# Design review: a minibinder for a type IV ABC transporter protein

The target was a protein annotated as a type IV ABC transporter from a Hydrogenedentes bacterium, and the sequence used may be just one domain of it.

Target sequence: MSCARTSIRFFMFAFGGMLGEVMYGAIRAGWNGHWNLHGQSSPWMMLDYGLMGLVLMPMAVRLKQAHLPLPARAFAYMLVIYAVEYVSGIFFTHVLGLRVWSYEGIPYNLHGQIMLYSAPVWYFLGLAGEYLYAKADAVAVLWLRGFTADQLLKMPLPPDENEAMVR

Starting binder, a helical design of 88 residues: SEEERIARRIIMLAKDVEYLIRELEENADDPDLAEIVLSRINARLFELVEIIAAYEDDDDEAIKRAIERADKVLEKLRRALDEFFRRQ

Computed backbone of the complex, before any changes:
Amino acid sequence: MSCARTSIRFFMFAFGGMLGEVMYGAIRAGWNGHWNLHGQSSPWMMLDYGLMGLVLMPMAVRLKQAHLPLPARAFAYMLVIYAVEYVSGIFFTHVLGLRVWSYEGIPYNLHGQIMLYSAPVWYFLGLAGEYLYAKADAVAVLWLRGFTADQLLKMPLPPDENEAMVR
Amino acid sequence: SEEERIARRIIMLAKDVEYLIRELEENADDPDLAEIVLSRINARLFELVEIIAAYEDDDDEAIKRAIERADKVLEKLRRALDEFFRRQ
């Protein structure tokens, strides 16, 4: 994997993940009647989301090449997301001395770093990541080869685009 | 082998794109035909780009050579699109 593509993938997931966390918090605030829509995240979460981009998406390519059905791929993503979350959580807590997050007090947690109740979220986040990763990585490949957004936006949609997007 | 199949797929897509570049250049003055050709370019381009993304770091020599050939075609496509849209 080229250094440029690896860096693009890392930062896309880092920025996207942090923004997504802020938006999730804002949506939850609105749901609870707090229309100032405050969400928050930490620059340390950018590292965690970036690491997910480095690990999870090459795995997605290999699993699709092995013809694993979609539910099996989603389950594998969930397990990897849990592993990244646990390892990074232990690192933040015990090496850096930081409490970036904690699930202590929630049933079925493991050392406060992961919890069972995240499983459906990570399952579907992995699927969303698989779908968006393929599109983002394709854009990165085109961008590194000198194509511009203006050129690509002027092109008519392909006849089978909806089938490619559903994957 | 699987690597040879992937390399052949890359080369086939690159050849399809190269053919469509010539079709675009030959039909640049016909908006309806140009639109059809651009749509087909878009479809083949995304297929080619996705397989490049999946295999660009593979160590297999056949795949590396196929991607190098595809890169030349992509540069031709970029130039052709620049020229086509400049003339609009």

The target site included a nonpolar helical patch (Ala138, Val141, Leu142), nearby Phe147 and a proline-rich loop beginning at Met155. Arg5, Gln65, Lys135 and Arg145 supplied polar partners. The starting binder met this surface with its second and third helices.

All structures were computed, and every effect came from comparing predicted interfaces, with nothing measured. Each variant was built on the incumbent, the best design up to that point.

## The arginine-rich edge and Phe147

The first variant combined A53H and R78N. On the binder's second helix, Ala53 lay against target Asp137, its backbone hydrogen-bonded to target Arg5. On the third, Arg78 rested on target Gly146 and Phe147 and made a backbone hydrogen bond with Gln151. The pair likely disfavored complex formation. No reliable pose emerged, so crowding by histidine and the shorter reach of asparagine remained untested explanations.

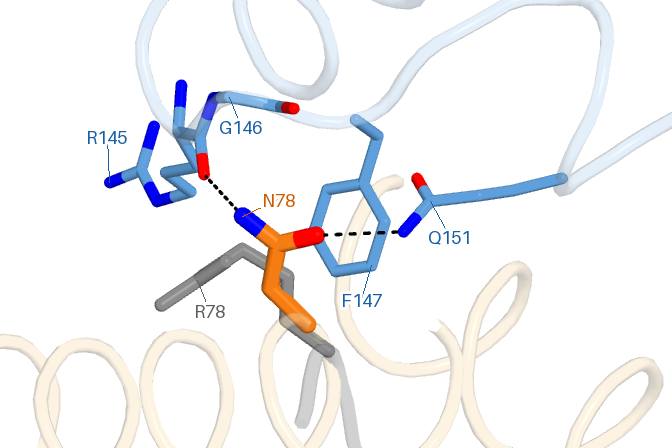
R78N near target Arg145, Gly146, Phe147 and Gln151, with the old side chain gray, the new one orange and target residues blue, as in all close-ups. Here and below, any dashes link polar atoms that lie close in one sampled model; the text follows the consensus of the predictions, so the two can differ.

R78Y changed only that arginine lying across target Gly146 and Phe147. This binder was expected to bind less avidly than the incumbent. Its placement was uncertain, but a rigid ring may have been a poor substitute for a long chain able to bend along the surface.

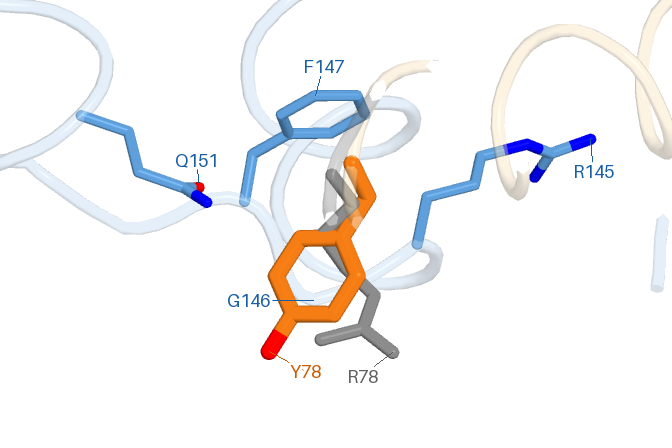
R78Y beside target Arg145, Gly146, Phe147 and Gln151.

E56L replaced a second-helix glutamate that formed salt bridges with target Arg5 and Arg145. With it in place, predicted binding stayed about level, and the incumbent was retained. Leu56 leaned on Arg5, while binder Leu81 took over from Ile41 in contacting target Met155. Nonpolar contact with the arginine's stem perhaps offset the lost charge pairing.

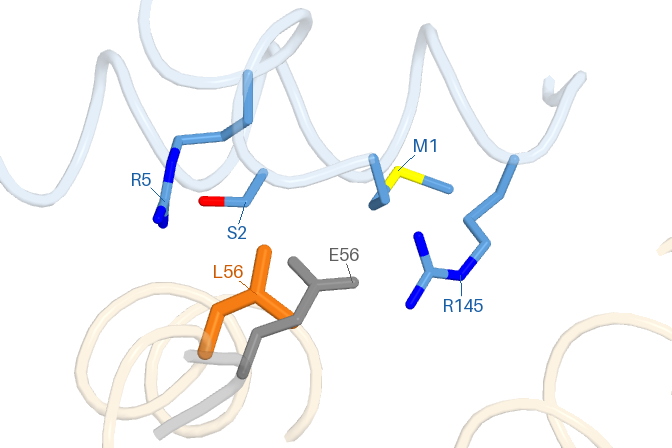
E56L among target Met1, Ser2, Arg5 and Arg145.

A53K and L81P altered the alanine next to target Arg5 and Asp137, and a third-helix leucine that grazed target Phe147, Gln151 and Met155. There was reason to expect weaker binding. The complex could not be placed with confidence. Lysine may have been repelled by Arg5, and proline, lacking a backbone amide hydrogen, may have disrupted its helix.

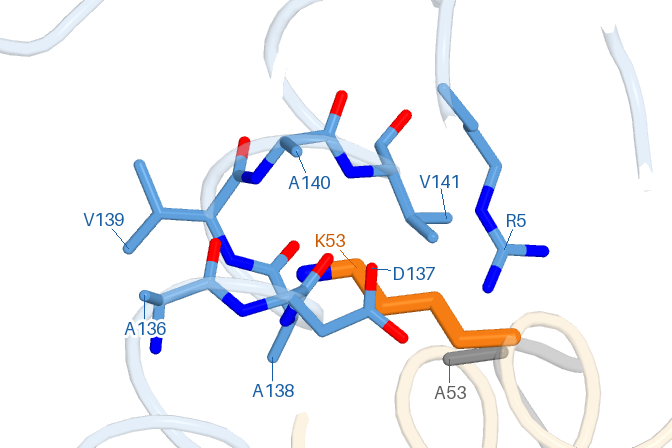
A53K near target Arg5, Asp137 and Val141, with the variant laid onto the earlier design's pose.

E56K reversed the charge of the glutamate paired with target Arg5 and Arg145. The prediction was looser binding, without a dependable pose. Since neutral leucine had been tolerated, repulsion from the arginines seemed a better explanation than loss of the salt bridges alone.

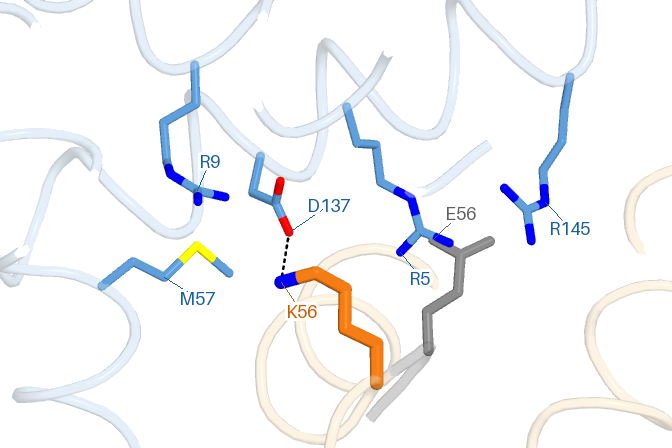
E56K with target Arg5, Arg9, Asp137 and Arg145.

## Along the binder's second helix

S39G and A54V came together. Binder Ser39 hydrogen-bonded to the backbone of target Leu157, while Ala54 had no consistent partner. The pair likely favored complex formation, and this variant became the incumbent. Gly39 only brushed the target loop from Pro156 to Pro159, Val54 reached target Gln65, and binder Phe46 settled onto target Ala138. Added nonpolar contact or an easier fit against the loop could have helped, but neither mutation was tried alone.

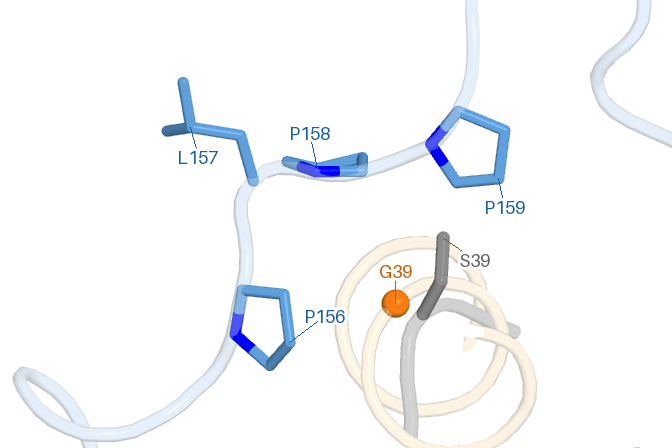
S39G along target Pro156, Leu157, Pro158 and Pro159.

A43V and Y55F changed an alanine just within reach of target Pro158 and Pro159, and a tyrosine resting on target Gln65. The resulting binder was predicted to bind less avidly than the incumbent. Val43 met Pro158, but Phe55 had no lasting contact and Val54 left Gln65. Removing the tyrosine hydroxyl may have loosened that end, although valine, a modest helix former, could also have contributed.

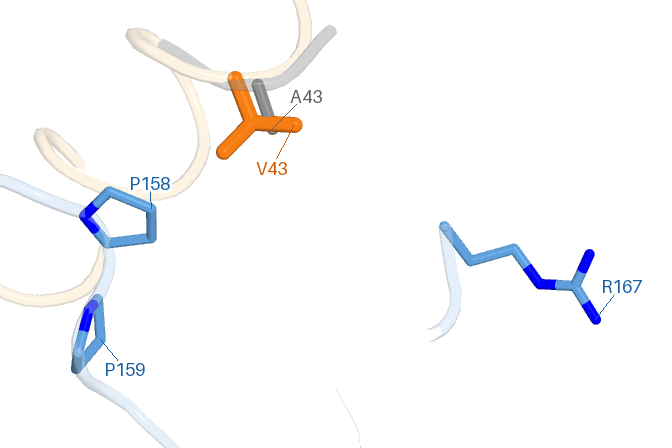
A43V near target Pro158, Pro159 and Arg167.

F46L replaced the binder ring covering target Ala138 and Leu142. Modelled binding fell. Leu46 left that patch and only skimmed target Pro158. Binder Ile52 gained contact with target Val141, Val54 lost Gln65, and Asp57 traded its hydrogen bond to target Met1 for a salt bridge with Arg5. Leucine was probably too small to cover the patch.

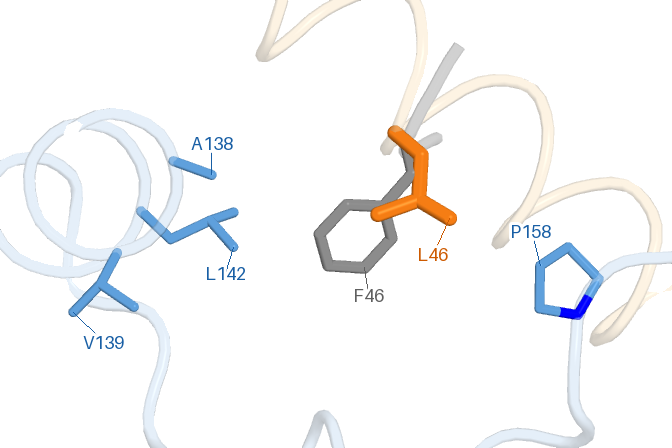
F46L with target Ala138, Val139, Leu142 and Pro158.

A53Y and E56N changed the binder alanine whose backbone bonded to target Arg5 and the glutamate bridging Arg5 and Arg145. There was reason to expect much weaker binding, and no credible pose was found. Position 56 had already accepted a neutral residue, which cast suspicion on tyrosine's bulk at 53, though asparagine could not be cleared.

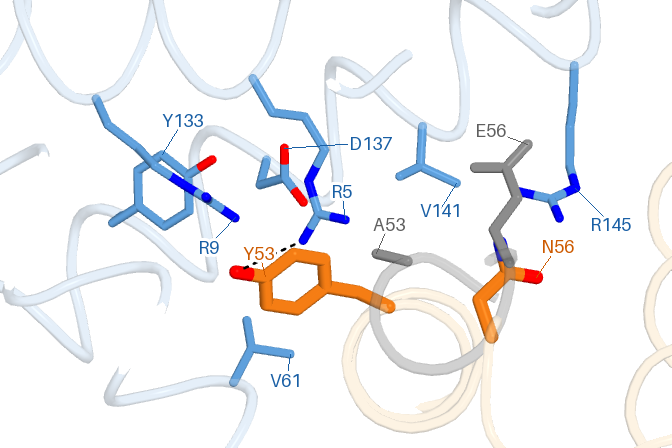
A53Y and E56N among target Arg5, Tyr133, Asp137, Val141 and Arg145.

F46M put a flexible chain in place of the ring on target Ala138 and Leu142. Looser binding was predicted. Met46 lay against target Pro158 instead. Binder Ile52 again reached target Val141, while Val54 and Asp57 lost Gln65 and Met1, respectively. Hydrophobicity alone was apparently not enough at 46.

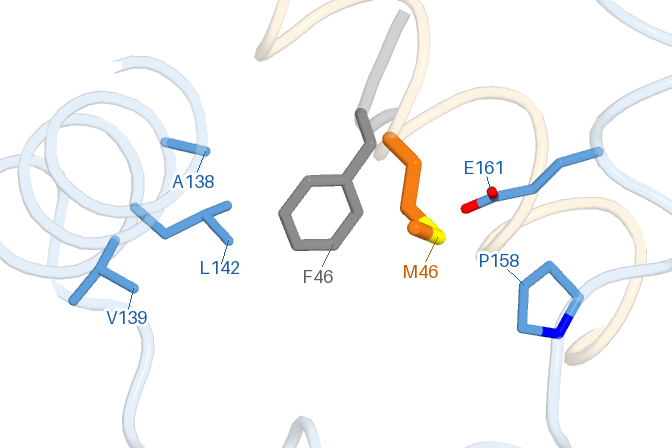
F46M with target Ala138, Val139, Leu142 and Pro158.

L13F and V49W altered a first-helix leucine with no regular target contact and a valine seated among target Ala138, Val141 and Leu142. Together they likely disfavored complex formation strongly. The pose was unresolved. Tryptophan plausibly overfilled the valine's seat, though Phe13 might have disturbed the binder's own fold.

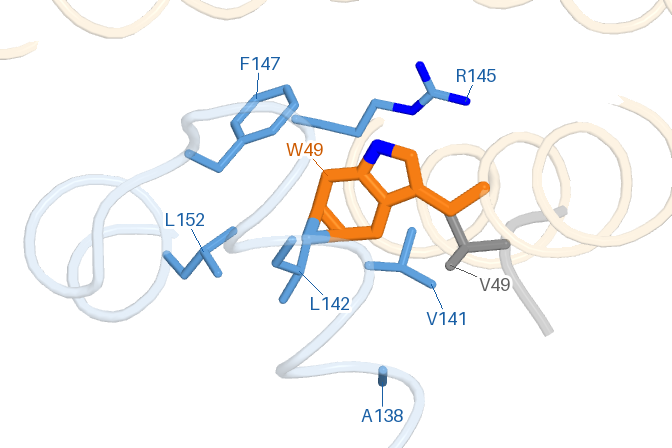
V49W among target Ala138, Val141, Leu142, Arg145 and Phe147.

F46I offered a branched side chain in place of the phenylalanine on target Ala138 and Leu142. This binder was expected to bind less avidly than the incumbent. Ile46 made only glancing contact with target Pro158. Binder Glu50 lost its salt bridge to target Lys135, and Val54 and Asp57 again lost their partners, despite new contacts by Ile36, Ile52 and Glu56. The shared failure of leucine, methionine and isoleucine to hold the patch suggested a need for a broad ring.

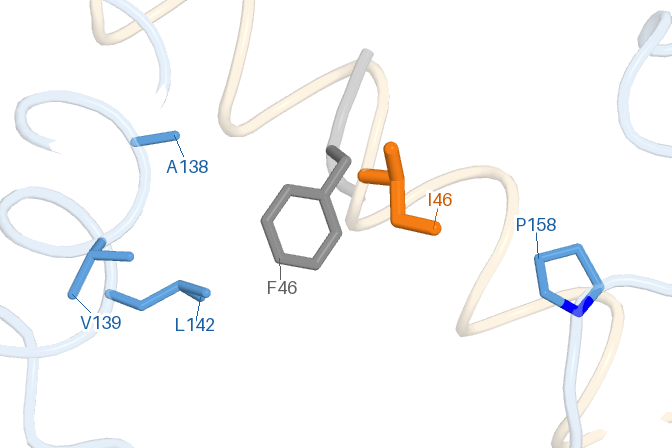
F46I with target Ala138, Val139, Leu142 and Pro158.

V54Y and D82S changed the valine against target Gln65 and a third-helix aspartate hydrogen-bonded to target Gln151. With both in place, computed binding fell. Tyr54 lay on target Val61 instead, Ser82 kept the hydrogen bond, and binder Ile36 reached target Arg167. The contacts gave no clear explanation; either added bulk or lost charge could have mattered.

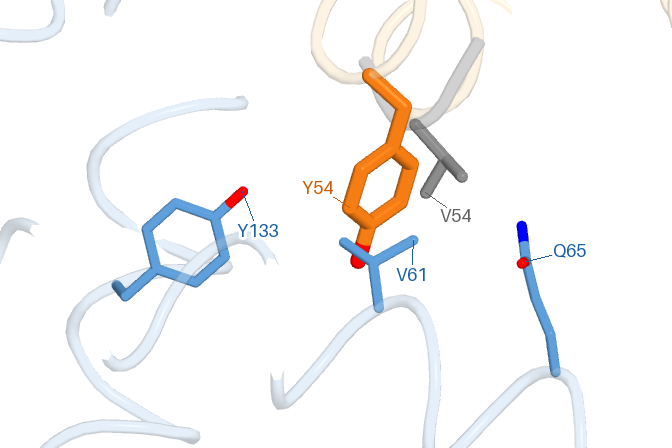
V54Y near target Val61, Gln65 and Tyr133.

R44T and F46W replaced an arginine at the fringe of target Arg167 and the ring on Ala138 and Leu142. There was reason to expect neither stronger nor weaker binding, and the incumbent stood. Thr44 had no stable contact, but Trp46 held the patch and extended to target Val139. Binder Leu45 gained target Phe147 as Val54 lost Gln65. This fitted an aromatic preference at 46, although the two mutations could have offset each other.

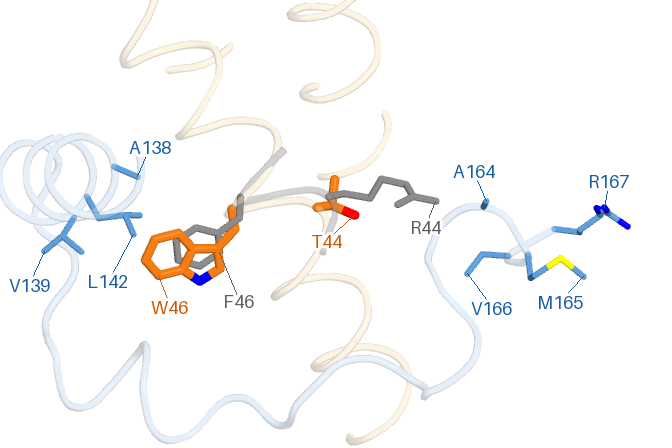
F46W and R44T with target Ala138, Val139, Leu142 and Arg167.

## The proline-rich loop and the flanks

E35D and R40H lay near the start of the second helix, where Glu35 rested on target Pro156 and Arg40 scarcely reached Pro159. Tighter binding was predicted, and both mutations were carried forward. Asp35 kept Pro156, while His40 lay against target Pro159 and Ala164. Farther away, binder Glu2 met target His67, Val54 shifted from Gln65 to Lys64, and Asp57 released Met1. A ring against proline was a plausible benefit, but its share could not be separated from that of Asp35.

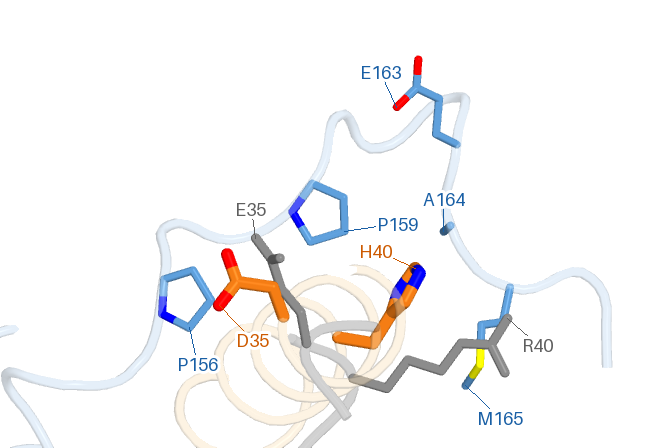
R40H and E35D with target Pro156, Pro159 and Ala164.

I6V and L38S shortened a first-helix isoleucine that grazed target His67 and a second-helix leucine on target Pro156. The pair likely disfavored complex formation by a wide margin. Val6 lost steady contact. Ser38 still touched Pro156, but binder Asp35 no longer did, and Phe46 lost a contact it had acquired with target Val139, although Ile41 regained Met155. Small, polar serine probably covered the proline poorly, and Val6 may have added to the cost.

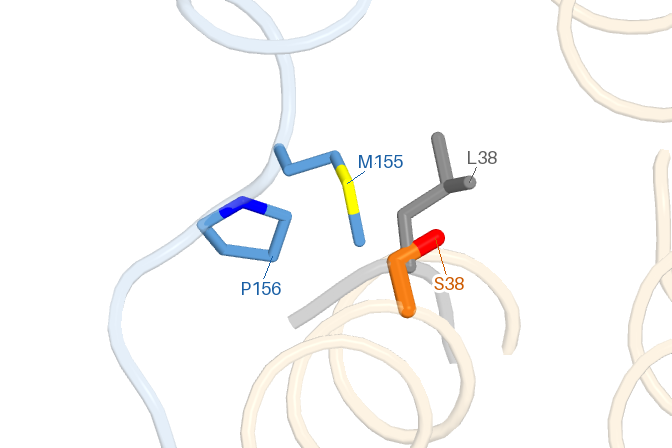
L38S beside target Met155 and Pro156.

R44V and L74F changed an arginine in marginal contact with target Ala164 and a third-helix leucine against target Phe147. This binder was expected to bind far less avidly than the incumbent, with no trustworthy pose. A larger ring may have crowded Phe147, or valine may have destabilized the second helix; the variant could not distinguish these.

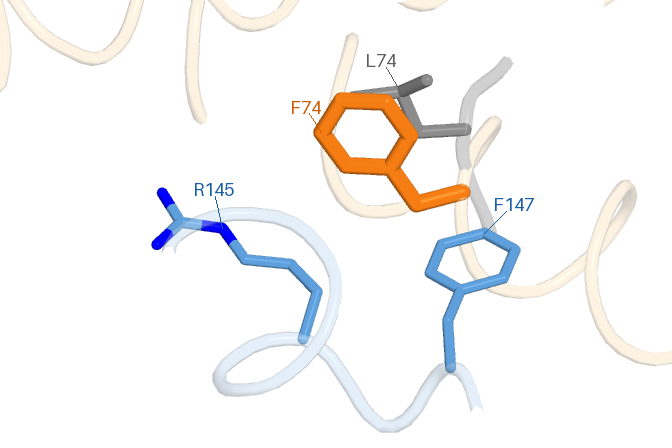
L74F beside target Arg145 and Phe147.

E2M replaced the glutamate at the start of the first helix that lay against target His67. With it in place, predicted binding rose greatly, and the variant became the incumbent. Met2 stayed on His67 and neighboring binder Glu3 gained a hydrogen bond to it, while His40 lost target Ala164. Methionine's nonpolar chain probably suited the histidine ring better, though so small a change in contacts only partly explained the size of the gain.

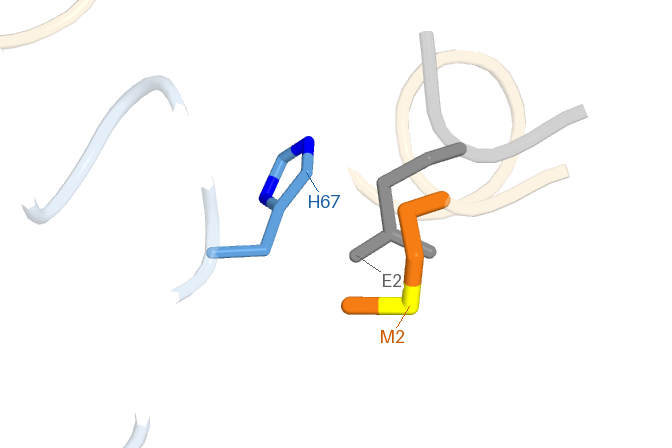
E2M against target His67.

## The resulting complex

The best design carried E2M, E35D, S39G, R40H and A54V. Its interface was modelled with confidence, and its predicted binding was far better than that of the starting binder.

Final sequence: SMEERIARRIIMLAKDVEYLIRELEENADDPDLADIVLGHINARLFELVEIIAVYEDDDDEAIKRAIERADKVLEKLRRALDEFFRRQ

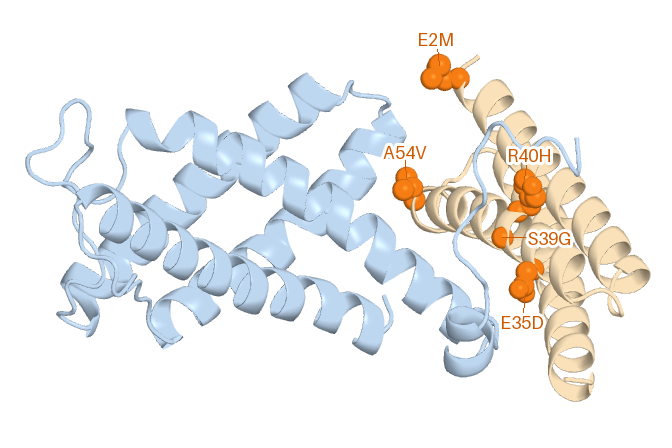
The whole final complex, with the target pale blue, the binder pale orange and side chains that differ from the start as orange spheres.

## What this target wants from a binder

The predictions favored a closely fitted nonpolar center. Binder position 46 needed an aromatic ring over target Ala138, Val139 and Leu142: phenylalanine served and tryptophan appeared acceptable, whereas leucine, isoleucine and methionine fared worse. Leu45 and Val49 completed that patch. Binder Leu74, Leu77, Arg78 and Leu81 gathered around target Phe147, and tyrosine was a poor replacement at 78. Enlarging 49, 53 or 74 looked risky, though each was changed only alongside another mutation.

Near target Arg5 and Arg145, the predictions accepted glutamate or leucine at binder position 56 and disfavored positively charged lysine. Binder Glu50 and Asp71 paired with target Lys135 and Arg145, but were never varied.

Along the target's proline-rich loop, the favored arrangement was Asp35 and Leu38 on Pro156, glycine at 39 and His40 on Pro159, with Asn42 bonded to the loop's backbone. At the other end, it was Val54 and Tyr55 by target Lys64 and Gln65. These preferences came from paired mutations or unchanged contacts and remained provisional. The clearest predicted gain from a single mutation came from placing nonpolar methionine at binder position 2, against target His67.